# Substitutions at the interface of an antibody Fv and a winged helix regulator

The target is a two-component transcriptional regulator of the winged helix family from the Microgenomates group, possibly a single domain of it: MYKILVAEDDKLLANAYKVKLAREGYDVLIAADGNEVISTIDNFVPDLIVLDLIMPKTDGFLVLEHLKKSDKWKNVPVLVSSNLSQSEDIVRATKLGADDYIVKSDLSMKVLGDKIKALLLKKGTPKP

The starting binder is an antibody Fv: VH: QITLKESGPTLVKPTQTLTLTCTVSGFLVRYAEIHWIRQPPGKALEWLGVIEFDGSKDYNAAFMSRLTITKDNSKNQVVLTMNNMDPVDTATYYCARLDLSIGTLLYWGQGTLVTVSS VL: DIQMTQSPSSLSASVGDRVTITCKASQDISKFLAWYQQKPGKAPKLLIYDATNRATGVPDRFSGSGYGTDFTFTISSLQPEDIATYFCQQYKSDPFTFGQGTKLEIK

Here is the predicted structure of the unmutated complex.
């Protein structure tokens, strides 16, 4: 059973992710801010992280950078899900190591599920 | 107190279009996932489709060519439209809300019987 | 679509009896099975979700078990107010699908 950490401060959206992803067979944990990501990641040990770039108390770009510089977490796929839709924000997330990016205005639960599945299928493939 | 109530015509002629309105109280459809389900007399319930809080939709393939679900956040309503009605579509129609803490349909409307007959 | 096959189609029992109803899914639905009670002319009432969890306010005499494809619903001691039709529903995937129901009567 794959473990998905969802870093999302919008409780409605976070709970919707949890319901839909649990139906697809994932074990889902919600973190409402960057501090919760950091405090829970060692115990939960996710196989994939869905990360909102805008959360209270922590800049999501800094969380992404921390994860991708960590020897322990750098190989865990990170799917960014954010209202930030400018090409500069997407390029910045990609340069910091985001494995994929969803603009929330384009979000559906099917699109989310398909992207998670695709990233998990690539798990264990050497990165460039 | 959470309530849902279906309203619309109770008699429809074959080939006509059915429009049913689900009016809710105690919550906002903007933040809800609303399902439509029907029950033909003496038969099992049939899932018709869903409109999610973000407006995305999924329809039962058996009905998707005839079925449209929309919502109006300002009126706090969800609307079911079903084209080309046939006598086999005679059923009680329900709207229901998925509860996010349990992951399935907790709150149901009382239902409305729609009869399709010449 | 995932087919839900429920048995028996009808059942007659006495007050105080233990009642058991089964539901089989045509493919693995994990825990994503609900049981509903429906009285004539009324909307379904959720009793059990995630195969084993009672909904709020549901009496302890109602229970569920199972995982994957085979599920069981039990009323430990039948009460007069339990006369209804009972049916299962899978919510693993769209479309949600329902069992045909078990009509429960009191002798």
């Amino acid at each position: 059973m794959y473990k998905i950490l969802v870093a999302e401060d919008d409780k409605l959206l976070a709970n919707a992710y949890k319901v839909k992803l649990a139906r697809e067979g994932y074990d889902v944990l919600i973190a409402a801010d960057g501090n919760e990501v950091i405090s829970t990641i060692d115990n939960f040990v996710p196989d994939l992280i869905v990360l909102d770039l805008i959360m209270p108390k922590t800049d999501g770009f800094l969380v992404l950078e921390h994860l991708k510089k960590s020897d322990k977490w750098k190989n865990v796929p990170v799917l960014v899900s954010s209202n930030l839709s400018q090409s500069e924000d997407i390029v910045r997330a990609t340069k910091l190591g985001a494995d994929d990016y969803i603009v929330k205005s384009d979000l559906s639960m099917k699109v989310l599920g398909d992207k998670i599945k695709a990233l998990l299928l690539k798990k264990g493939t050497p990165k460039p | 107190q959470i309530t849902l109530k279906e309203s619309g015509p109770t008699l429809v002629k074959p080939t006509q279009t059915l429009t049913l309105t689900c009016t809710v109280s105690g919550f906002l459809v903007r933040y809800a996932e609303i399902h439509w389900i029907r029950q033909p007399p003496g038969k099992a319930l049939e899932w018709l489709g869903v409109i999610e809080f973000d407006g995305s939709k999924d329809y039962n393939a058996a009905f998707m060519s005839r079925l449209t679900i929309t919502k109006d956040n300002s009126k706090n309503q969800v609307v079911l439209t079903m084209n080309n009605m046939d006598p086999v579509d005679t059923a009680t129609y329900y709207c229901a809300r998925l509860d996010l803490s349990i992951g399935t349909l907790l709150y149901w409307g009382q239902g409305t019987l729609v009869t399709v007959s010449s | 679509d995932i087919q839900m096959t429920q048995s028996p189609s009808s059942l007659s029992a006495s007050v105080g009896d233990r009642v058991t109803i089964t539901c089989k899914a045509s493919q693995d639905i994990s825990k994503f099975l609900a049981w509903y009670q429906q009285k004539p002319g009324k909307a379904p009432k959720l009793l059990i979700y995630d195969a084993t969890n009672r909904a709020t306010g549901v009496p302890d005499r109602f229970s569920g078990s199972g995982y994957g494809t085979d599920f069981t619903f039990t009323i430990s001691s039948l009460q007069p107010e339990d006369i209804a039709t009972y049916f299962c529903q899978q919510y693993k995937s769209d479309p949600f699908t329902f069992g045909q129901g078990t009509k429960l009567e009191i002798k």

Numbering is sequential along each chain. Binder residues carry the prefix VH or VL, and unprefixed residues belong to the target. All structures and binding effects described here are computed, not measured.

The site centres on a helical stretch of the target. L12, L13, N15 and A16 form a largely nonpolar surface that meets VH Y31, VH F53 and VH L100. Further along, K20 forms salt bridges with VH E33 and VH E52, while the light chain surrounds R23. Each mutant is built on, and compared with, the best design so far, called the reference.

## CDR-L3 and CDR-H3 near V19, K20 and R23

The first mutant combines VH T104S, at a position with no steady target contact, and VL D94Y, which replaces a salt-bridge partner of R23. The pair leaves predicted affinity about as it is. VH S104 makes no steady contact either, VL Y94 hydrogen-bonds to K20, and the backbone of VL K92 loses its hydrogen bond to R23. The new bond may offset the losses at R23. Neither substitution is kept.

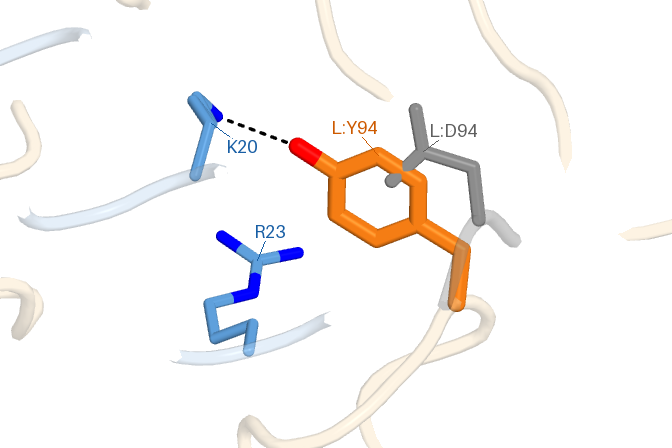
VL D94Y beside K20 and R23, with the old side chain in gray, the new one in orange and target residues in blue. Dashes in these pictures mark polar contacts in a single prediction; the text follows the consensus of the predictions, so the two can differ.

VH G103F replaces a CDR-H3 glycine that only grazes V19. On this prediction, it would make binding much weaker, and the glycine stays. The mutant cannot be placed reliably on the target. A phenyl ring may not fit here, or the loop may need the backbone freedom of glycine.

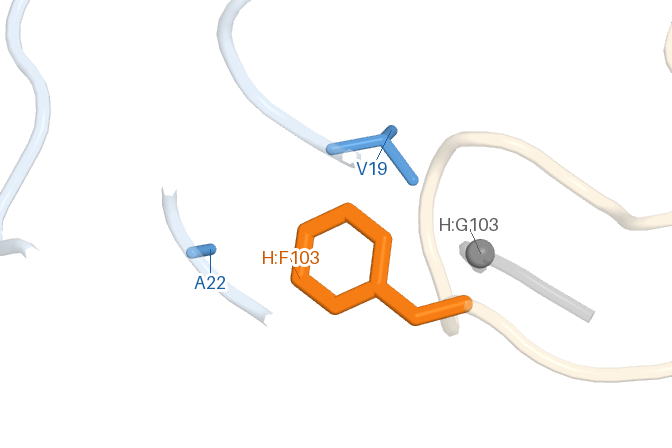
VH G103F with V19 and A22.

## CDR-H1 and the neighbouring loops

VH V29N changes a CDR-H1 valine that has no lasting contact with the target. With it included, the binder is expected to outbind the reference, and this mutant becomes the new reference. The asparagine makes no steady contact itself, but VH Y31 gains a hydrogen bond to D10. The benefit is therefore probably indirect, arising from a shift in the loop.

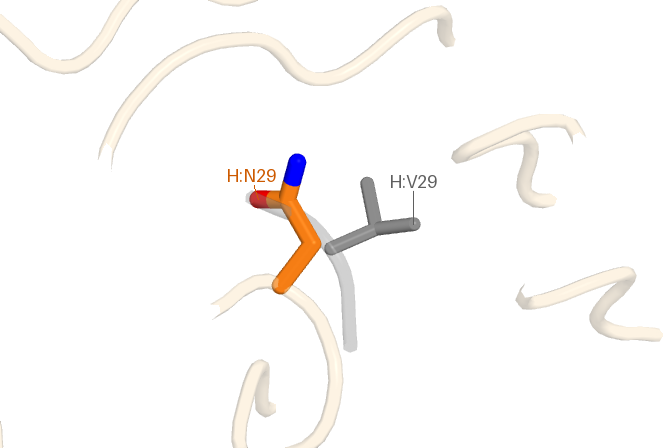
VH V29N, with no target residue near enough to be drawn.

The next mutant pairs VH F53R with VL S93Y. In the reference, the phenylalanine rests against A16 and M109, and the serine brushes R23. The computed reading is a large loss in affinity, and both substitutions are dropped. No dependable bound arrangement emerges. Placing a charge against nonpolar residues is a plausible cause, but its effect cannot be separated from that of the added bulk near R23.

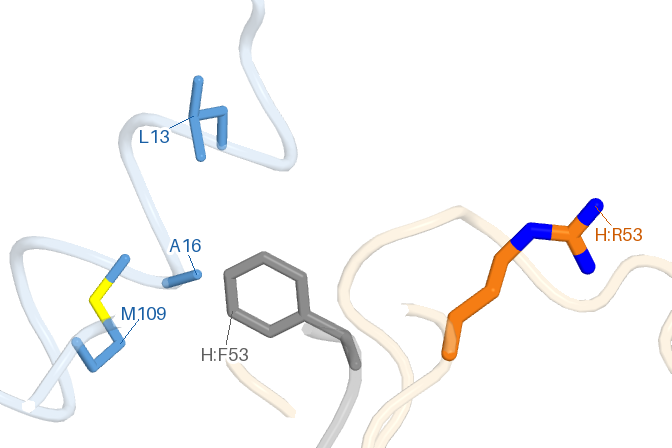
VH F53R, laid onto the earlier design's pose, with L13, A16 and M109.

VH G103F is now tried on the reference carrying VH N29, where the glycine still lies at the edge of V19. Grafting it on greatly loosens the modelled grip on the target, and it is not kept. The binder's placement is again uncertain, suggesting that the change in CDR-H1 does nothing to accommodate the ring.

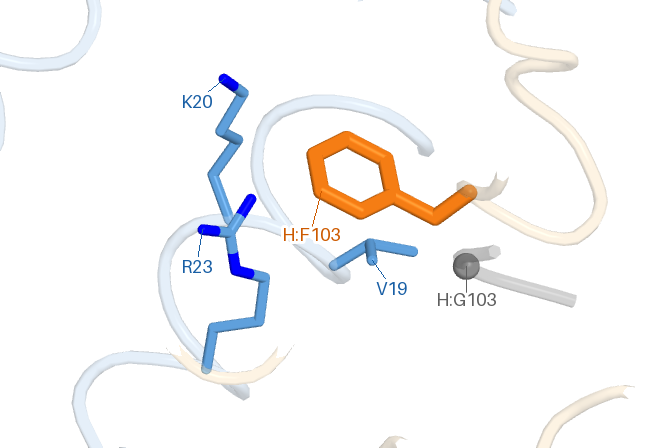
VH G103F with V19, K20 and R23.

VL F32Y adds a hydroxyl to the CDR-L1 ring that lies against A22 and R23. Once it is made, the predicted interaction is severely undermined, so the phenylalanine remains. There is no trustworthy complex to show why, although the hydroxyl may be crowded or buried without a partner.

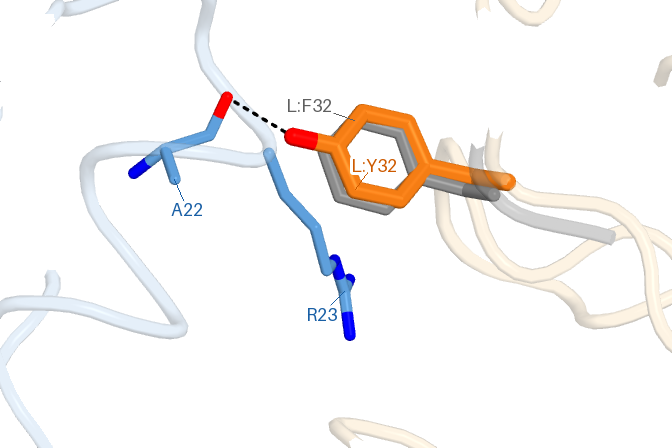
VL F32Y with A22 and R23.

## The target loops at S108 and D10

VH S56D replaces a CDR-H2 serine in marginal contact with S108. It leaves computed affinity essentially as it is and is not retained. The aspartate is just as marginal a contact, which suggests an exposed position where a charge is tolerated.

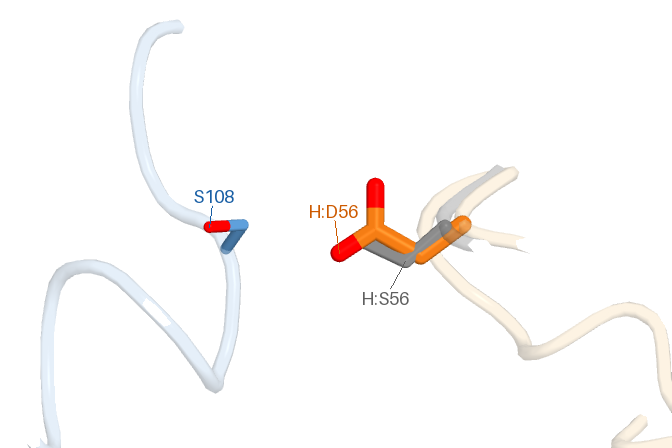
VH S56D with S108.

VH N29S and VH Y31F are made together. The asparagine has no steady target contact, whereas the tyrosine hydrogen-bonds to D10 and leans on L12 and L13. On this prediction, the pair would make binding far weaker, and the reference stands. The new contacts cannot be assigned with confidence. Phenylalanine lacks the hydroxyl that can bond to D10, and serine may undo the effect of VH N29 on the loop; either or both could be responsible.

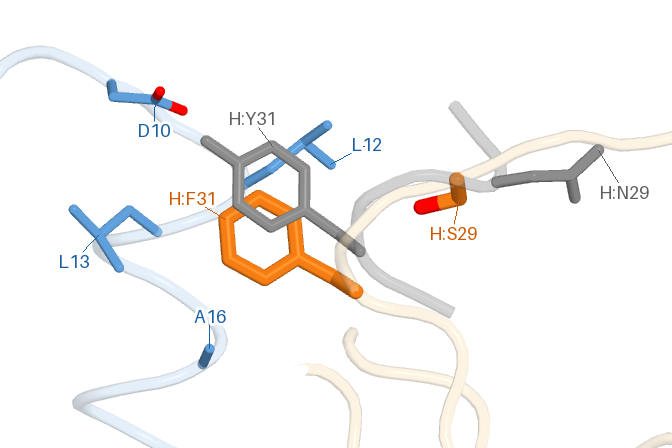
VH Y31F and VH N29S with D10, L12, L13 and A16.

VH S56D returns at the fringe of S108, now with VH I34L, whose isoleucine does not steadily touch the target. With both included, the binder is expected to track the reference closely, and neither is carried forward. VH L34 adds no stable contact, while VH D56 now hydrogen-bonds to S108. An exposed bond of this kind may do little more than replace one to water.

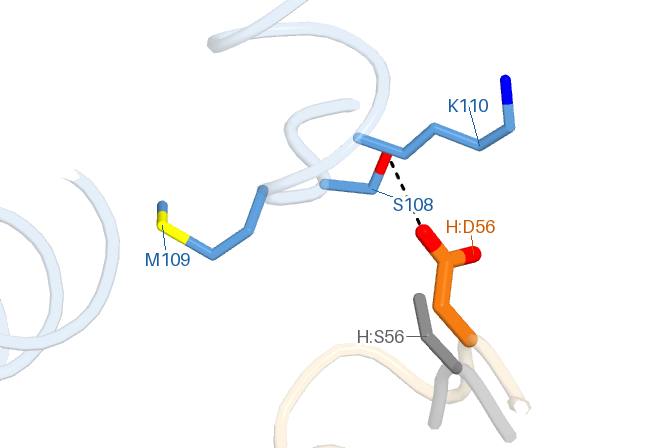
VH S56D with S108, M109 and K110.

## CDR-L3 around R23

VH F27I removes a ring that touches L12, and the accompanying VL Y91D changes a residue whose backbone hydrogen-bonds to R23. The computed reading is probably no real difference in affinity, and the reference is retained. VH I27 loses steady contact with L12, but VL D91 keeps the bond to R23. A backbone bond can survive a change of side chain, and the lost contact appears to be minor or compensated.

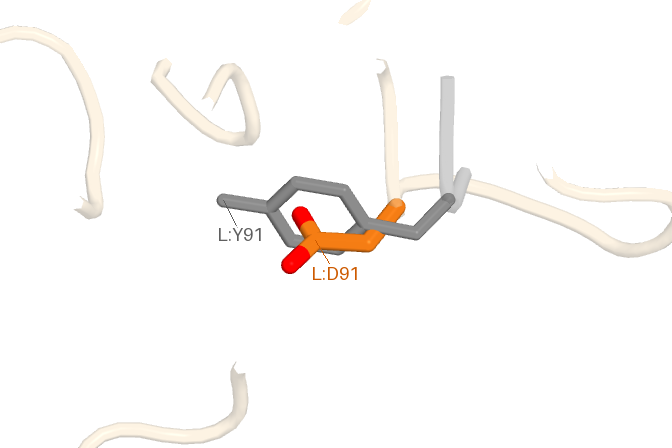
VL Y91D, with no target residue close enough to be shown.

VL S93M and VL F96Y alter two neighbours of R23: the serine skims it and the phenylalanine packs against it. Grafting both onto the reference sharply loosens the predicted grip, and they are discarded. The mutant has no well-defined position on the target. Both side chains grow and may crowd R23, but neither is tested alone.

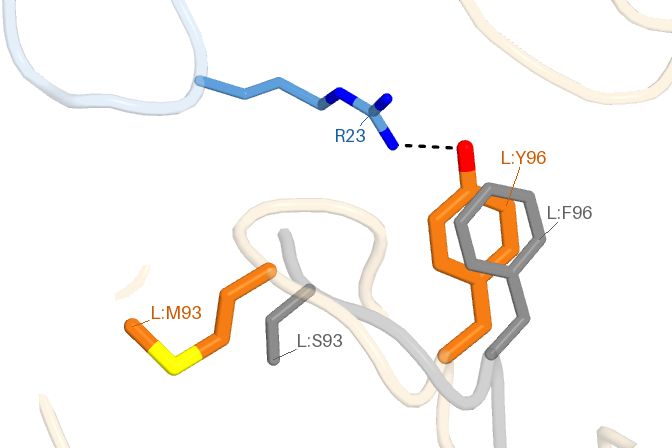
VL F96Y and VL S93M with R23.

## The heavy chain over L12 and L13

VH Y31N replaces the tyrosine that bonds to D10 and covers L12 and L13. In the same mutant, VH D54Y replaces an aspartate that touches S108 and hydrogen-bonds to the backbone of M109. Once both are made, the modelled interaction is strengthened, and this mutant becomes the reference.

VH N31 retains contact only with L12, while VH Y54 lies against L13, K104 and L107. VH E52 now packs against M109 and VH S56 against S108, although VL F96 loses its contact with R23. The new ring plausibly buries enough nonpolar surface to outweigh the lost bonds, but the gain can be assigned only to the pair.

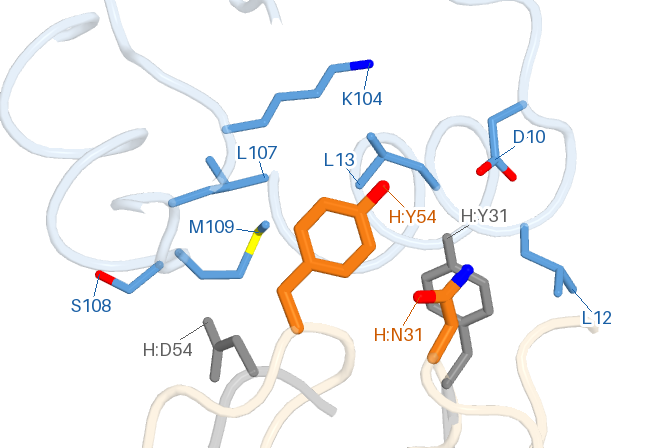
VH D54Y and VH Y31N with D10, L12, L13, K104, L107, S108 and M109.

VH N31I and VH L100Y follow, replacing an asparagine that touches L12 and a leucine that spans L12, N15 and A16. Together they improve predicted affinity, and both enter the reference. VH I31 has no steady contact, whereas VH Y100 keeps the leucine's partners and also reaches V19. VH R30 gains a salt bridge to D10, and VH E52 loses its bridge to K20. Wider coverage of the helix and the new ion pair may both contribute.

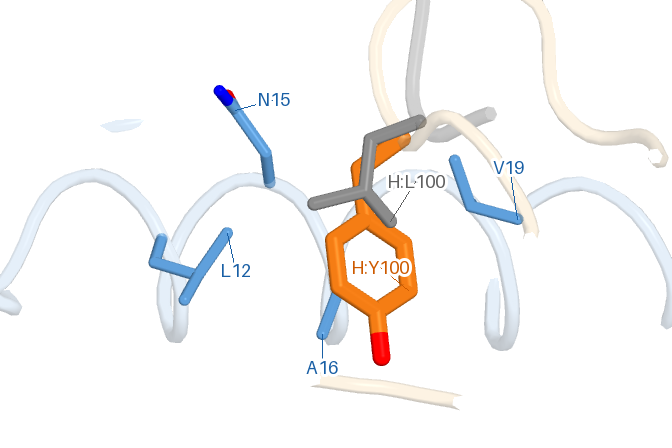
VH L100Y with L12, N15, A16 and V19.

## CDR-L3 and CDR-H3 along the helix

VL K92E reverses the charge of a lysine that hydrogen-bonds to R23 through its own backbone and also bonds to the backbone of R23. On this prediction, it would make binding weaker, so the lysine is kept. The glutamate makes only a glancing contact with R23. Although an acid might seem suited to an arginine, it apparently disturbs the geometry that these bonds need.

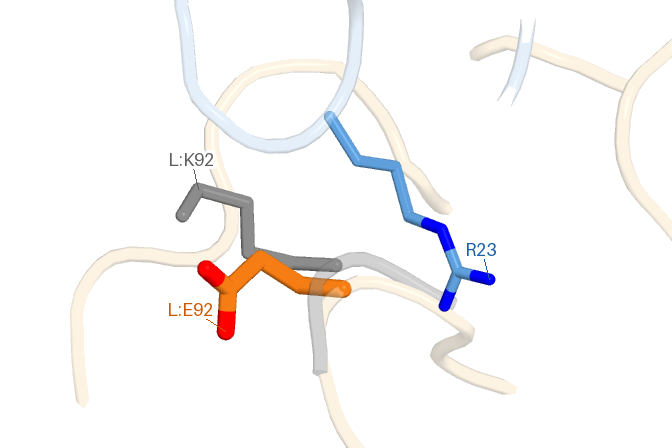
VL K92E with R23.

VH Y100L restores leucine in place of the tyrosine covering L12, N15, A16 and V19. As long as it is included, the binder is expected to underperform the reference, and the tyrosine stays. Leucine keeps L12, N15 and A16 but loses V19. VH I31 picks up L12, and VH F53 moves from L12 to A16 and M109. This lone substitution isolates a benefit of tyrosine in this background, probably owed to its longer reach.

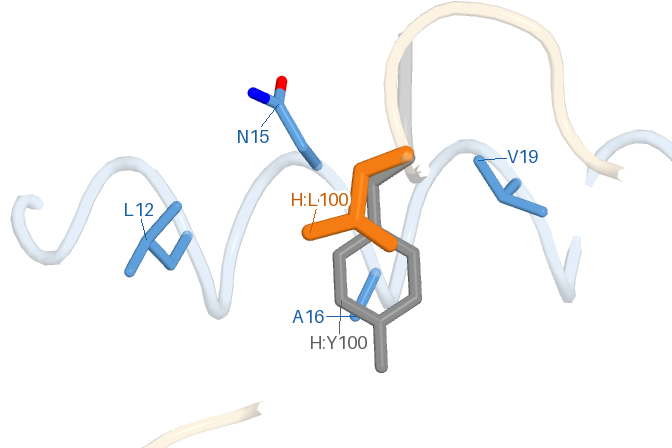
VH Y100L with L12, N15, A16 and V19.

## The interface as a whole

The best design carries VH V29N, VH Y31I, VH D54Y and VH L100Y, with VL unchanged: VH: QITLKESGPTLVKPTQTLTLTCTVSGFLNRIAEIHWIRQPPGKALEWLGVIEFYGSKDYNAAFMSRLTITKDNSKNQVVLTMNNMDPVDTATYYCARLDYSIGTLLYWGQGTLVTVSS VL: DIQMTQSPSSLSASVGDRVTITCKASQDISKFLAWYQQKPGKAPKLLIYDATNRATGVPDRFSGSGYGTDFTFTISSLQPEDIATYFCQQYKSDPFTFGQGTKLEIK

It is predicted to bind far better than the starting design, and its interface is modelled with moderate confidence.

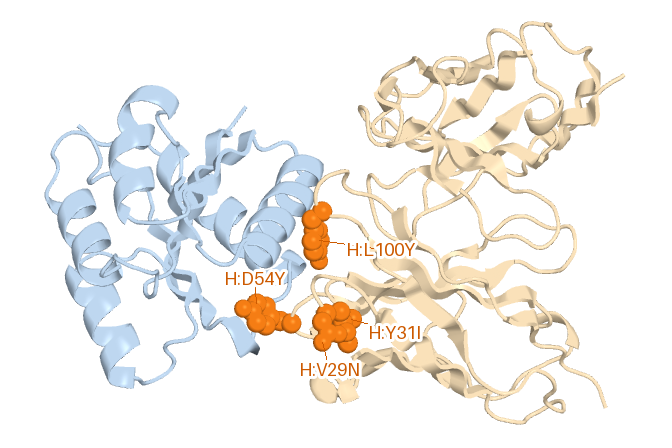
The final complex, with the target in pale blue, the binder in pale orange and side chains that differ from the start as orange spheres.

The predictions favor broad aromatic coverage of the target's nonpolar surface: VH Y100 from L12 to V19, VH F53 on L12 and L13, and VH Y54 on L13, K104 and L107. Charged partners flank these rings, with VH R30 at D10, VH E33 at K20 and VL D94 at R23, while VH E52 bonds to the backbone of M109. Around R23, they favor phenylalanine at VL 32, lysine at VL 92 and a backbone bond from VL 91, whose side chain seems to matter less. Asparagine is preferred to valine at VH 29, despite making no steady contact.

The predictions argue against phenylalanine at VH 103, a hydroxyl on VL F32 and glutamate at VL 92, and they show no gain from an acid at VH 56. They also disfavor VH F53R with VL S93Y, VH N29S with VH Y31F, and VL S93M with VL F96Y, although only as pairs. Overall, they favor extending heavy-chain packing while preserving the light chain's close fit around R23.